The target is a DUF4823 domain-containing protein from Myxococcus.

Target sequence: MKSTRWTVLSFLFLSACVTKTEITRLRAGPPQLTAAESLYVFIPADGVYENKRFAGSALATSKAVFVAFYKRTPHVKLGNLTESFEEGMKAARAAQSKYLVRPTLLHWEDRATQWSGKPDQIDVKLELIDVATGKVVNSTRLKATSESMSHLSSRPEDLLPKPLEQFVSSLY

Starting binder: QSALEYLKEDYKKLSKQFKKLIKQYKKAKANGDDDAAKEVMAELKRTIADMADTLIIIAQQMAQ

Predicted starting complex, target first:
């Protein structure tokens, strides 16, 4: 199967803050979701940068994913800390969830200081997995960076809500 | 560990962070450090939003 589509969205300026976001669809999605379909939000491994694990980054990501979906449907469950993907799929089946949402933290960079010259960065893959079949039915990559010159204090998780809302909106 | 138990623990951590940020904000204001005060206020707003989101998830889990 050789179908690849790349849609890059680079925009969104807020009054006092400049943030770059890119949303790349890695797999053409089926189906239009409705409020009836239930979702299980998996909690992945924490993000890593330069061999440093960012404790709590996975939970922060999965909470943001939960909230984004919860705006569209009440039928959302949050997974368990430290569960493997296999355990998460089993829990999703036991909960009779239609889909599992699997975030994967591909890049998680926290700016050590303003003087480092490194902006906050995230790169998160989101997979929508049909629980009954185990097939990935949507896969999307969210990349975001904070512009280091425009503000003094941000955290990588602050980059998540807006691109997540855009992604989730595209599914409904 | 159940989802509800870890969410409650996470909320406790956020509440401690909120209290710490309030103290930092008062100190920045007392020192006349407007840049520090703005930074702490931004973090405070983010912490409040995270606390609200966490409470929403807790409430939803308890209703099931």
């Amino acid at each position: 199967m050789k179908s690849t589509r790349w849609t890059v969205l680079s925009f969104l300026f807020l009054s006092a803050c400049v943030t770059k976001t890119e949303i790349t669809r890695l797999r053409a999605g089926p189906p239009q979701l409705t409020a009836a379909e239930s979702l299980y939000v998996f909690i992945p491994a924490d993000g890593v940068y330069e061999n440093k694990r960012f404790a709590g980054s996975a939970l922060a990501t999965s909470k943001a994913v939960f909230v984004a979906f919860y705006k569209r449907t009440p039928h959302v469950k949050l997974g368990n800390l430290t569960e493997s993907f296999e355990e998460g799929m089993k829990a999703a089946r036991a909960a009779q969830s239609k889909y599992l949402v699997r975030p994967t933290l591909l890049h998680w960079e926290d700016r050590a200081t303003q003087w480092s010259g490194k902006p906050d960065q995230i790169d998160v893959k989101l997979e929508l997995i049909d629980v009954a079949t185990g097939k990935v039915v949507n896969s999307t990559r969210l990349k975001a960076t904070s512009e280091s010159m425009s503000h003094l204090s941000s955290r990588p998780e602050d980059l998540l809500p807006k691109p997540l809302e855009q992604f989730v909106s595209s599914l409904y | 560990q159940s989802a509800l138990e870890y969410l409650k623990e996470d909320y406790k951590k956020l509440s401690k962070q909120f209290k710490k940020l309030i103290k930092q904000y008062k100190k920045a204001k007392a020192n006349g450090d407007d840049d520090a005060a703005k930074e702490v206020m931004a973090e405070l707003k983010r912490t409040i939003a995270d606390m609200a989101d966490t409470l929403i998830i807790i409430a939803q889990q308890m209703a099931q």

Every structure and binding outcome here is a computational prediction rather than a measurement.

## Design 1

Binder Y6 lies against the target's I43, L59 and L78 through L81, hydrogen-bonding to the G79 backbone. Can I order Y to D at position 6 without worrying about losing binding?

No, predicted binding drops, and no reliable complex emerges. A short, charged side chain probably cannot cover this largely hydrophobic patch.

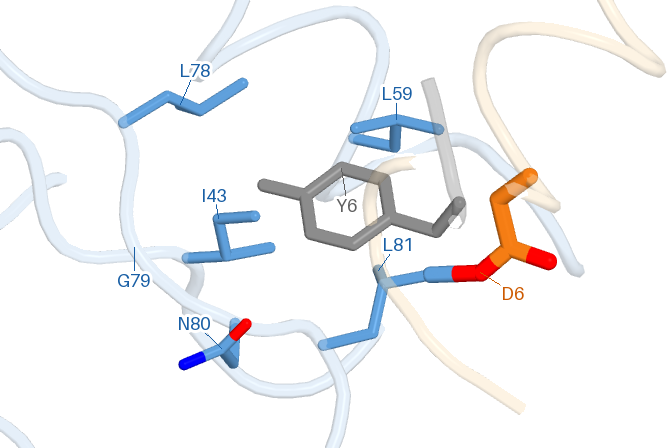
Y to D at position 6 near target I43, L59 and L81, with the old side chain gray, the new one orange and target residues blue. Only one of the repeated predictions is pictured each time, with dashes for its possible hydrogen bonds; the text goes by what most predictions agree on, which may be fewer bonds.

## Design 2

Binder D10 touches target L59 and forms a salt bridge with K63, while binder I57 rests on target K63, F66 and L78. Should D to E at position 10 plus I to L at 57 go into affinity maturation?

No, the pair is predicted to undermine binding. The binder's placement becomes uncertain, and neither swap can be blamed individually.

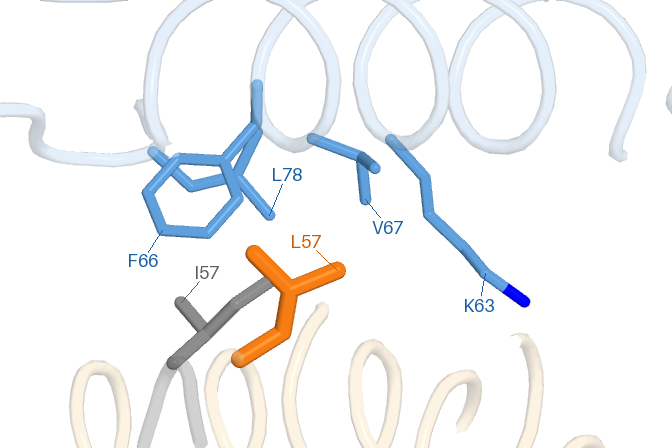
I to L at position 57 beside target K63, F66, V67 and L78.

## Design 3

Binder E39 only grazes target Q114, L152 and S153. Does E to R at position 39 make the binder less effective?

No, it is predicted to be about equally effective. R39 finds no stable partner, and binder E43 loses its salt bridge to target R155. Position 39 seems peripheral, and the baseline stays.

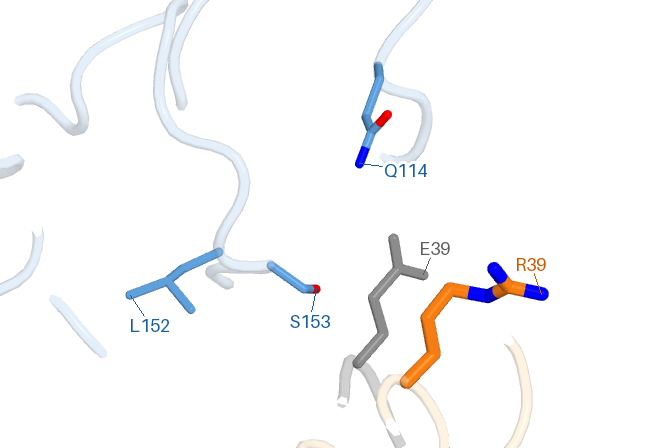
E to R at position 39 near target Q114, L152 and S153.

## Design 4

Binder R46 pairs with target D158. Binder Q60 contacts target F66 and Y70 and hydrogen-bonds to the P74 and V76 backbones. With R to Y at position 46 and Q to D at 60, does binding match, exceed or fall short of the baseline's?

Predicted binding exceeds it, making this the new baseline. Y46 leans on target D158, and D60 touches and hydrogen-bonds to target Y70. Several polar contacts vanish, including binder A3's bond to target N80, so the gain has no obvious explanation.

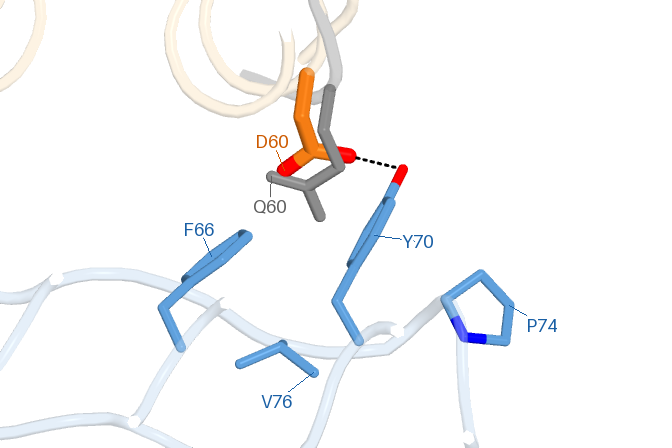
Q to D at position 60 among target F66, Y70, P74 and V76.

## Design 5

Binder Y6 now covers target I43, L59, L78 and L81, still bonding to G79. Can I safely order Y to L at position 6?

No, binding is expected to drop. L6 reaches only target L81, and binder D60 loses target Y70. Hydrophobicity alone seems insufficient at position 6, where reach may also matter.

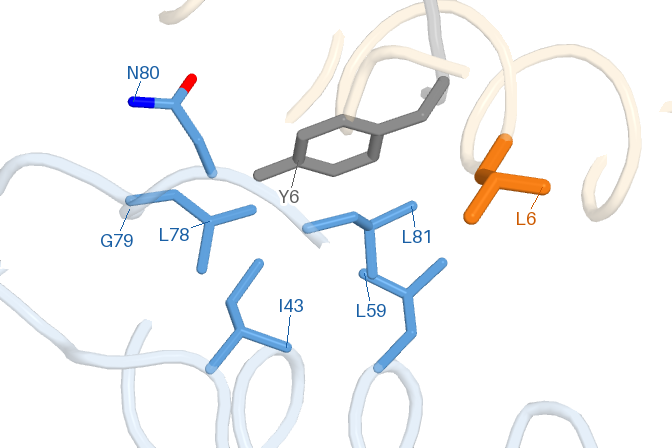
Y to L at position 6 near target I43, L59, L78 and L81.

## Design 6

Binder D10 still touches target L59 and pairs with K63. Does D to E at position 10 belong in affinity maturation?

No, it weakens modelled binding. E10 keeps both contacts, so the cause is not evident locally. Elsewhere, binder D50 replaces E43 as the partner of target R155 but approaches target E157, a possible source of repulsion.

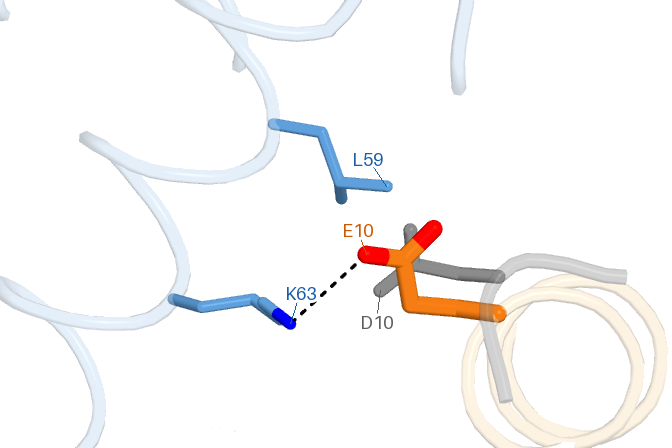
D to E at position 10 beside target L59 and K63.

## Design 7

Binder Y6 covers the patch around target L78, E43 pairs with target R155, Y46 touches target D158, and I57 meets target K63, F66 and V67. Is the binder less effective with Y to F at position 6, E to M at 43, Y to Q at 46 and I to M at 57?

Yes, predicted binding is far weaker, with no dependable placement. The swaps remove a hydroxyl, a charge, a ring and a branched side chain at once, so their effects cannot be separated.

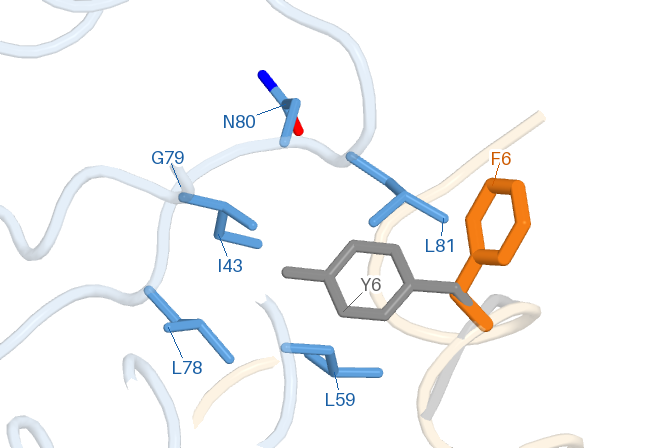
Y to F at position 6 near target L59, L78 and G79, with the variant overlaid on the earlier design's pose.

## Design 8

Binder A3 brushes target L78, Y6 covers the neighbouring patch, Y46 touches target D158, and I56 touches target Y70. How does binding compare with the baseline's after A to I at position 3, Y to R at 6, Y to R at 46 and I to L at 56?

Predicted binding exceeds it, and this becomes the baseline. The binder shifts: I3 meets target L78 and L81, R6 lies along target L59 and L81, and L56 keeps target Y70. R46 regains its salt bridge to target D158 and bonds to the S153 backbone, while binder D50 pairs with target R155. Plausibly I3 and arginine's long stem share tyrosine's former job, though no swap earns sole credit.

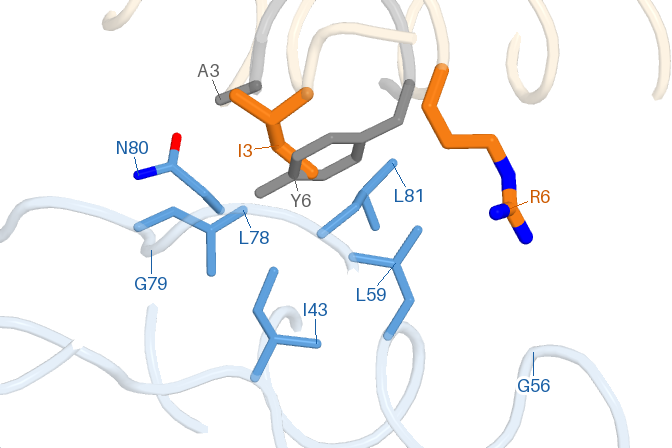
Y to R at position 6 and A to I at 3 near target L59, L78 and L81.

## Design 9

Binder E39 skims target L152 and S153, while R46 engages target S153, R155 and D158. Can I order E to D at position 39 with R to K at 46 without losing binding?

Yes, predicted binding holds about steady, and the baseline stays. D39 remains marginal. K46 preserves the bond to target S153 and the salt bridge to D158, suggesting that either long, positive side chain serves.

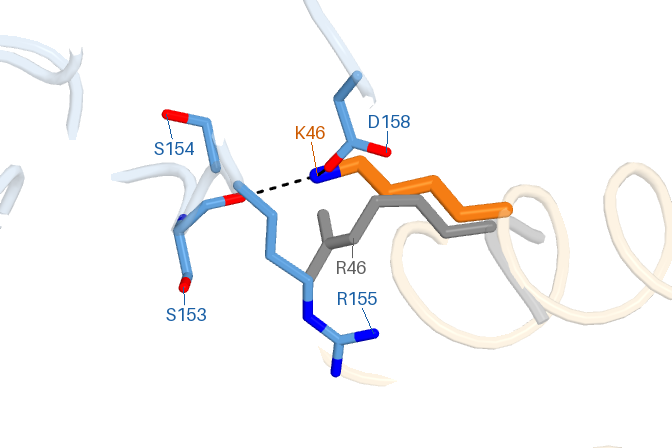
R to K at position 46 beside target S153, R155 and D158.

## Design 10

In this baseline, binder D10 hardly reaches target L59 and K63. Should D to E at position 10 enter affinity maturation here?

It is optional: predicted binding is essentially unaffected, and the baseline stays. E10 forms a salt bridge with target K63 to no evident benefit. The same swap hurt in design 6, so its effect seems to depend on the surrounding pose.

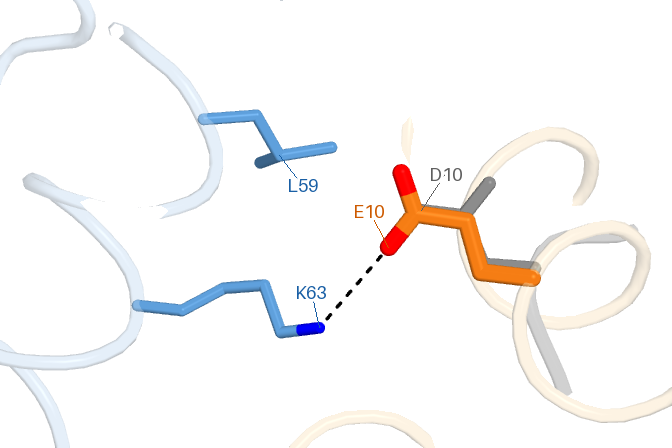
D to E at position 10 near target L59 and K63.

## Design 11

Binder I3 and R6 together cover target L59, L78 and L81, while binder D10 and E39 make only glancing contact. Do I to V at position 3, R to Q at 6, D to F at 10 and E to A at 39 make the binder less effective?

Yes, predicted binding falls sharply, and no trustworthy complex forms. Shortening positions 3 and 6 may uncover the patch, but the other swaps could also contribute.

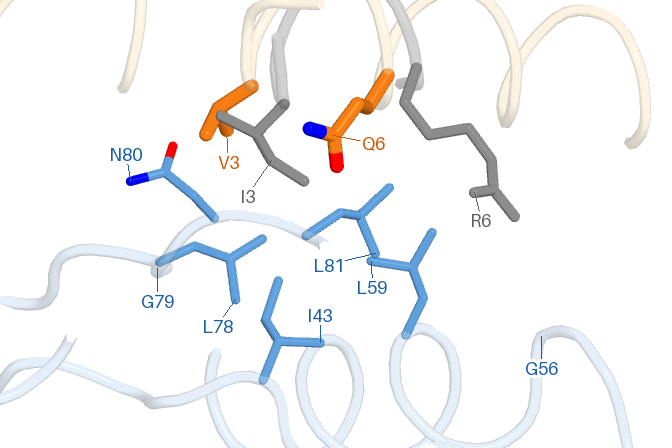
I to V at position 3 and R to Q at 6 near target L59, L78 and L81.

## Design 12

Binder T54 hydrogen-bonds to target K63 and D60 touches target F66, while binder A28 and A59 have no lasting target contact. Where does binding stand after A to Q at position 28, T to I at 54, A to L at 59 and D to K at 60?

It is predicted to fall short of the baseline's. Q28 and L59 of the binder remain uninvolved, while K60 adds contacts with target Y70 and the P74 backbone. I54 cannot hydrogen-bond to target K63, a loss that may outweigh those additions.

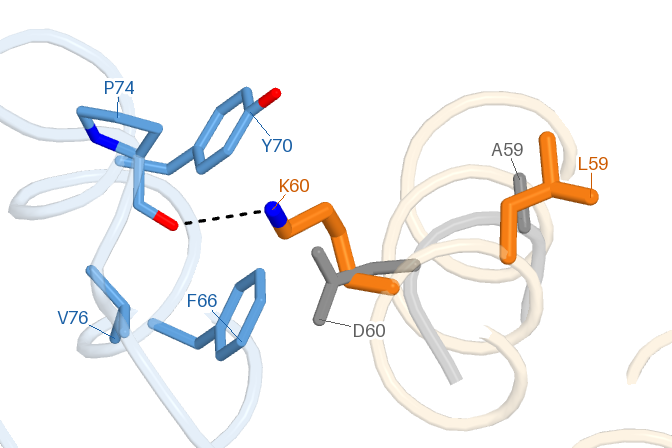
D to K at position 60 and A to L at 59, with target F66, Y70, P74 and V76.

## Design 13

Binder T54 bonds to target K63, and I57 sits against target K63 and F66. Can I order T to W at position 54 with I to V at 57 without worry?

No, a large drop in binding is predicted. Both new residues touch the same partners, but the hydrogen bond disappears and binder R46 lets go of target S153 and D158. The bulky tryptophan may be displacing the helix, although valine could share the blame.

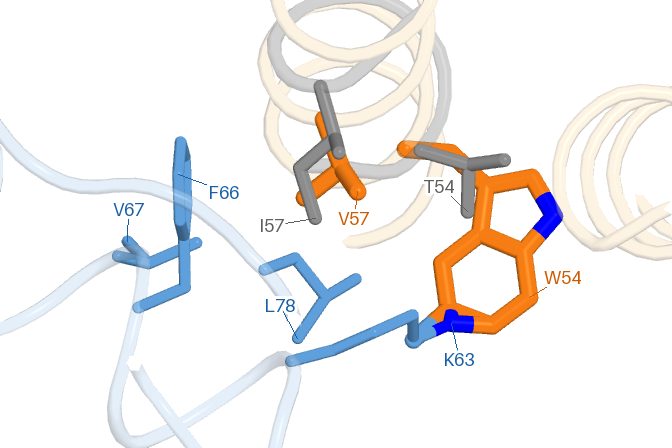
I to V at position 57 and T to W at 54 near target K63 and F66.

## Design 14

Binder I57 nestles against target K63 and F66. Should I to M at position 57 go into affinity maturation?

No, it severely undermines predicted binding. M57 touches the same residues, yet binder T54 loses its bond to target K63. Isoleucine's particular branched shape probably helps seat this helix.

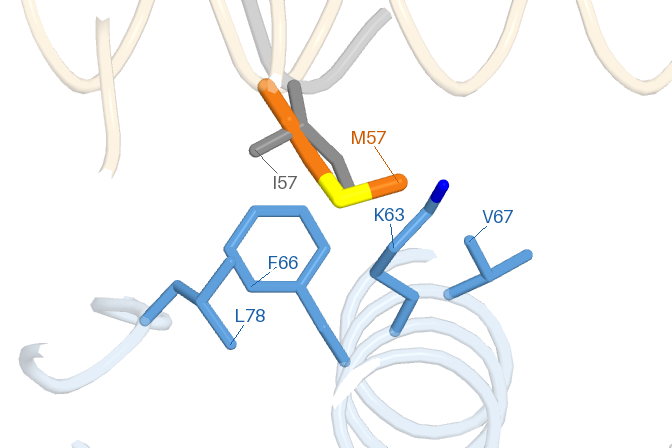
I to M at position 57 beside target K63, F66, V67 and L78.

## Design 15

Binder D60 rests on target F66. Does D to V at position 60 make the binder less effective?

No, it is predicted to be far more effective and becomes the baseline. V60 contacts both target F66 and Y70. Binder Q61 now touches target L78 and bonds to its backbone, and binder I3 reaches target I43. A compact hydrophobic group likely suits the two aromatic rings better than a carboxylate, which is costly to strip of water.

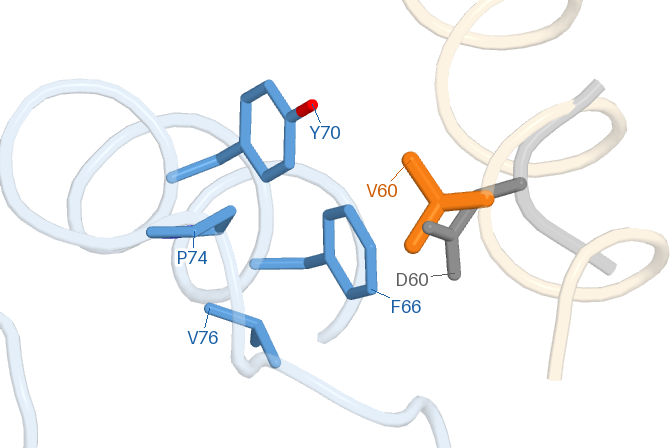
D to V at position 60 beside target F66 and Y70.

## Design 16

Binder A42 makes no lasting target contact, T54 bonds to target K63, L56 touches target Y70, and I57 meets target K63, F66, V67 and L78. How does binding compare with the baseline's after A to E at position 42, T to V at 54, L to A at 56 and I to L at 57?

Predicted binding falls far short. E42 finds no partner, V54 lacks the bonding hydroxyl, A56 loses target Y70, and L57 loses target V67 and L78. These losses probably add up.

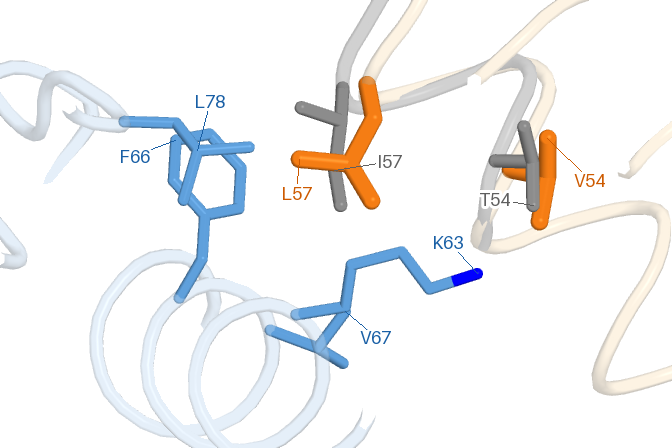
I to L at position 57 and T to V at 54 near target K63, F66, V67 and L78.

## Design 17

Binder L7 touches target K63 and L78, while R46 bonds to target S153 and pairs with D158. Can I safely order L to I at position 7 with R to A at 46?

No, binding is expected to drop steeply. I7 keeps its partners and adds target L59, though binder I57 loses target L78. A46 holds nothing, and binder D50 approaches the like-charged target D158. Losing arginine is the likelier cause, but it is not tested alone.

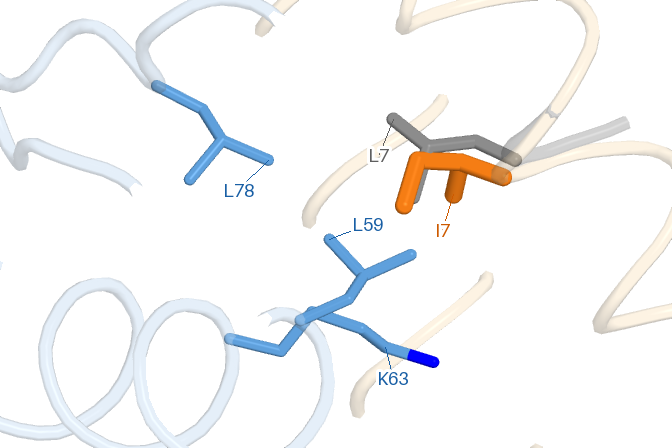
L to I at position 7 near target L59, K63 and L78.

## What the target wants

Design 15 is the best overall, with a confidently modelled interface and far better predicted binding than the start. It carries A to I at position 3, Y to R at 6, I to L at 56 and Q to V at 60.

Final binder: QSILERLKEDYKKLSKQFKKLIKQYKKAKANGDDDAAKEVMAELKRTIADMADTLLIIAVQMAQ

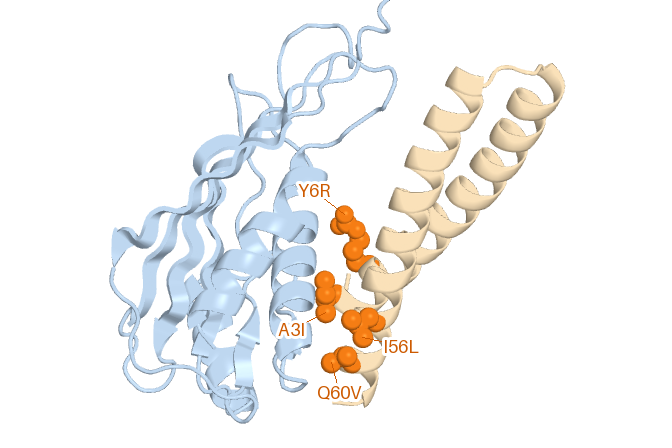
The final complex, with the target pale blue, the binder pale orange and side chains that differ from the start as orange spheres.

On the binder's first helix, the predictions favor hydrophobic I3 and L7 and a long side chain at 6, together covering target I43, L59, L78 and L81. On the second, they favor L56, I57 and V60 against the surface around target F66 and Y70, with the clearest single-swap support for I57 and V60.

The favored polar contacts are binder T54's hydroxyl to target K63, R or K at 46 to target S153 and D158, and binder D50 to target R155. Binder position 39 appears tolerant, and position 10 accepts D or E in the later pose.

The predictions argue against D or L at 6, M at 57 and a return to D at 60. Less certainly, since these swaps come only in combinations, they discourage removing the hydroxyl at 54, shrinking 3 or 56, putting L or V at 57, and cutting 46 back to alanine.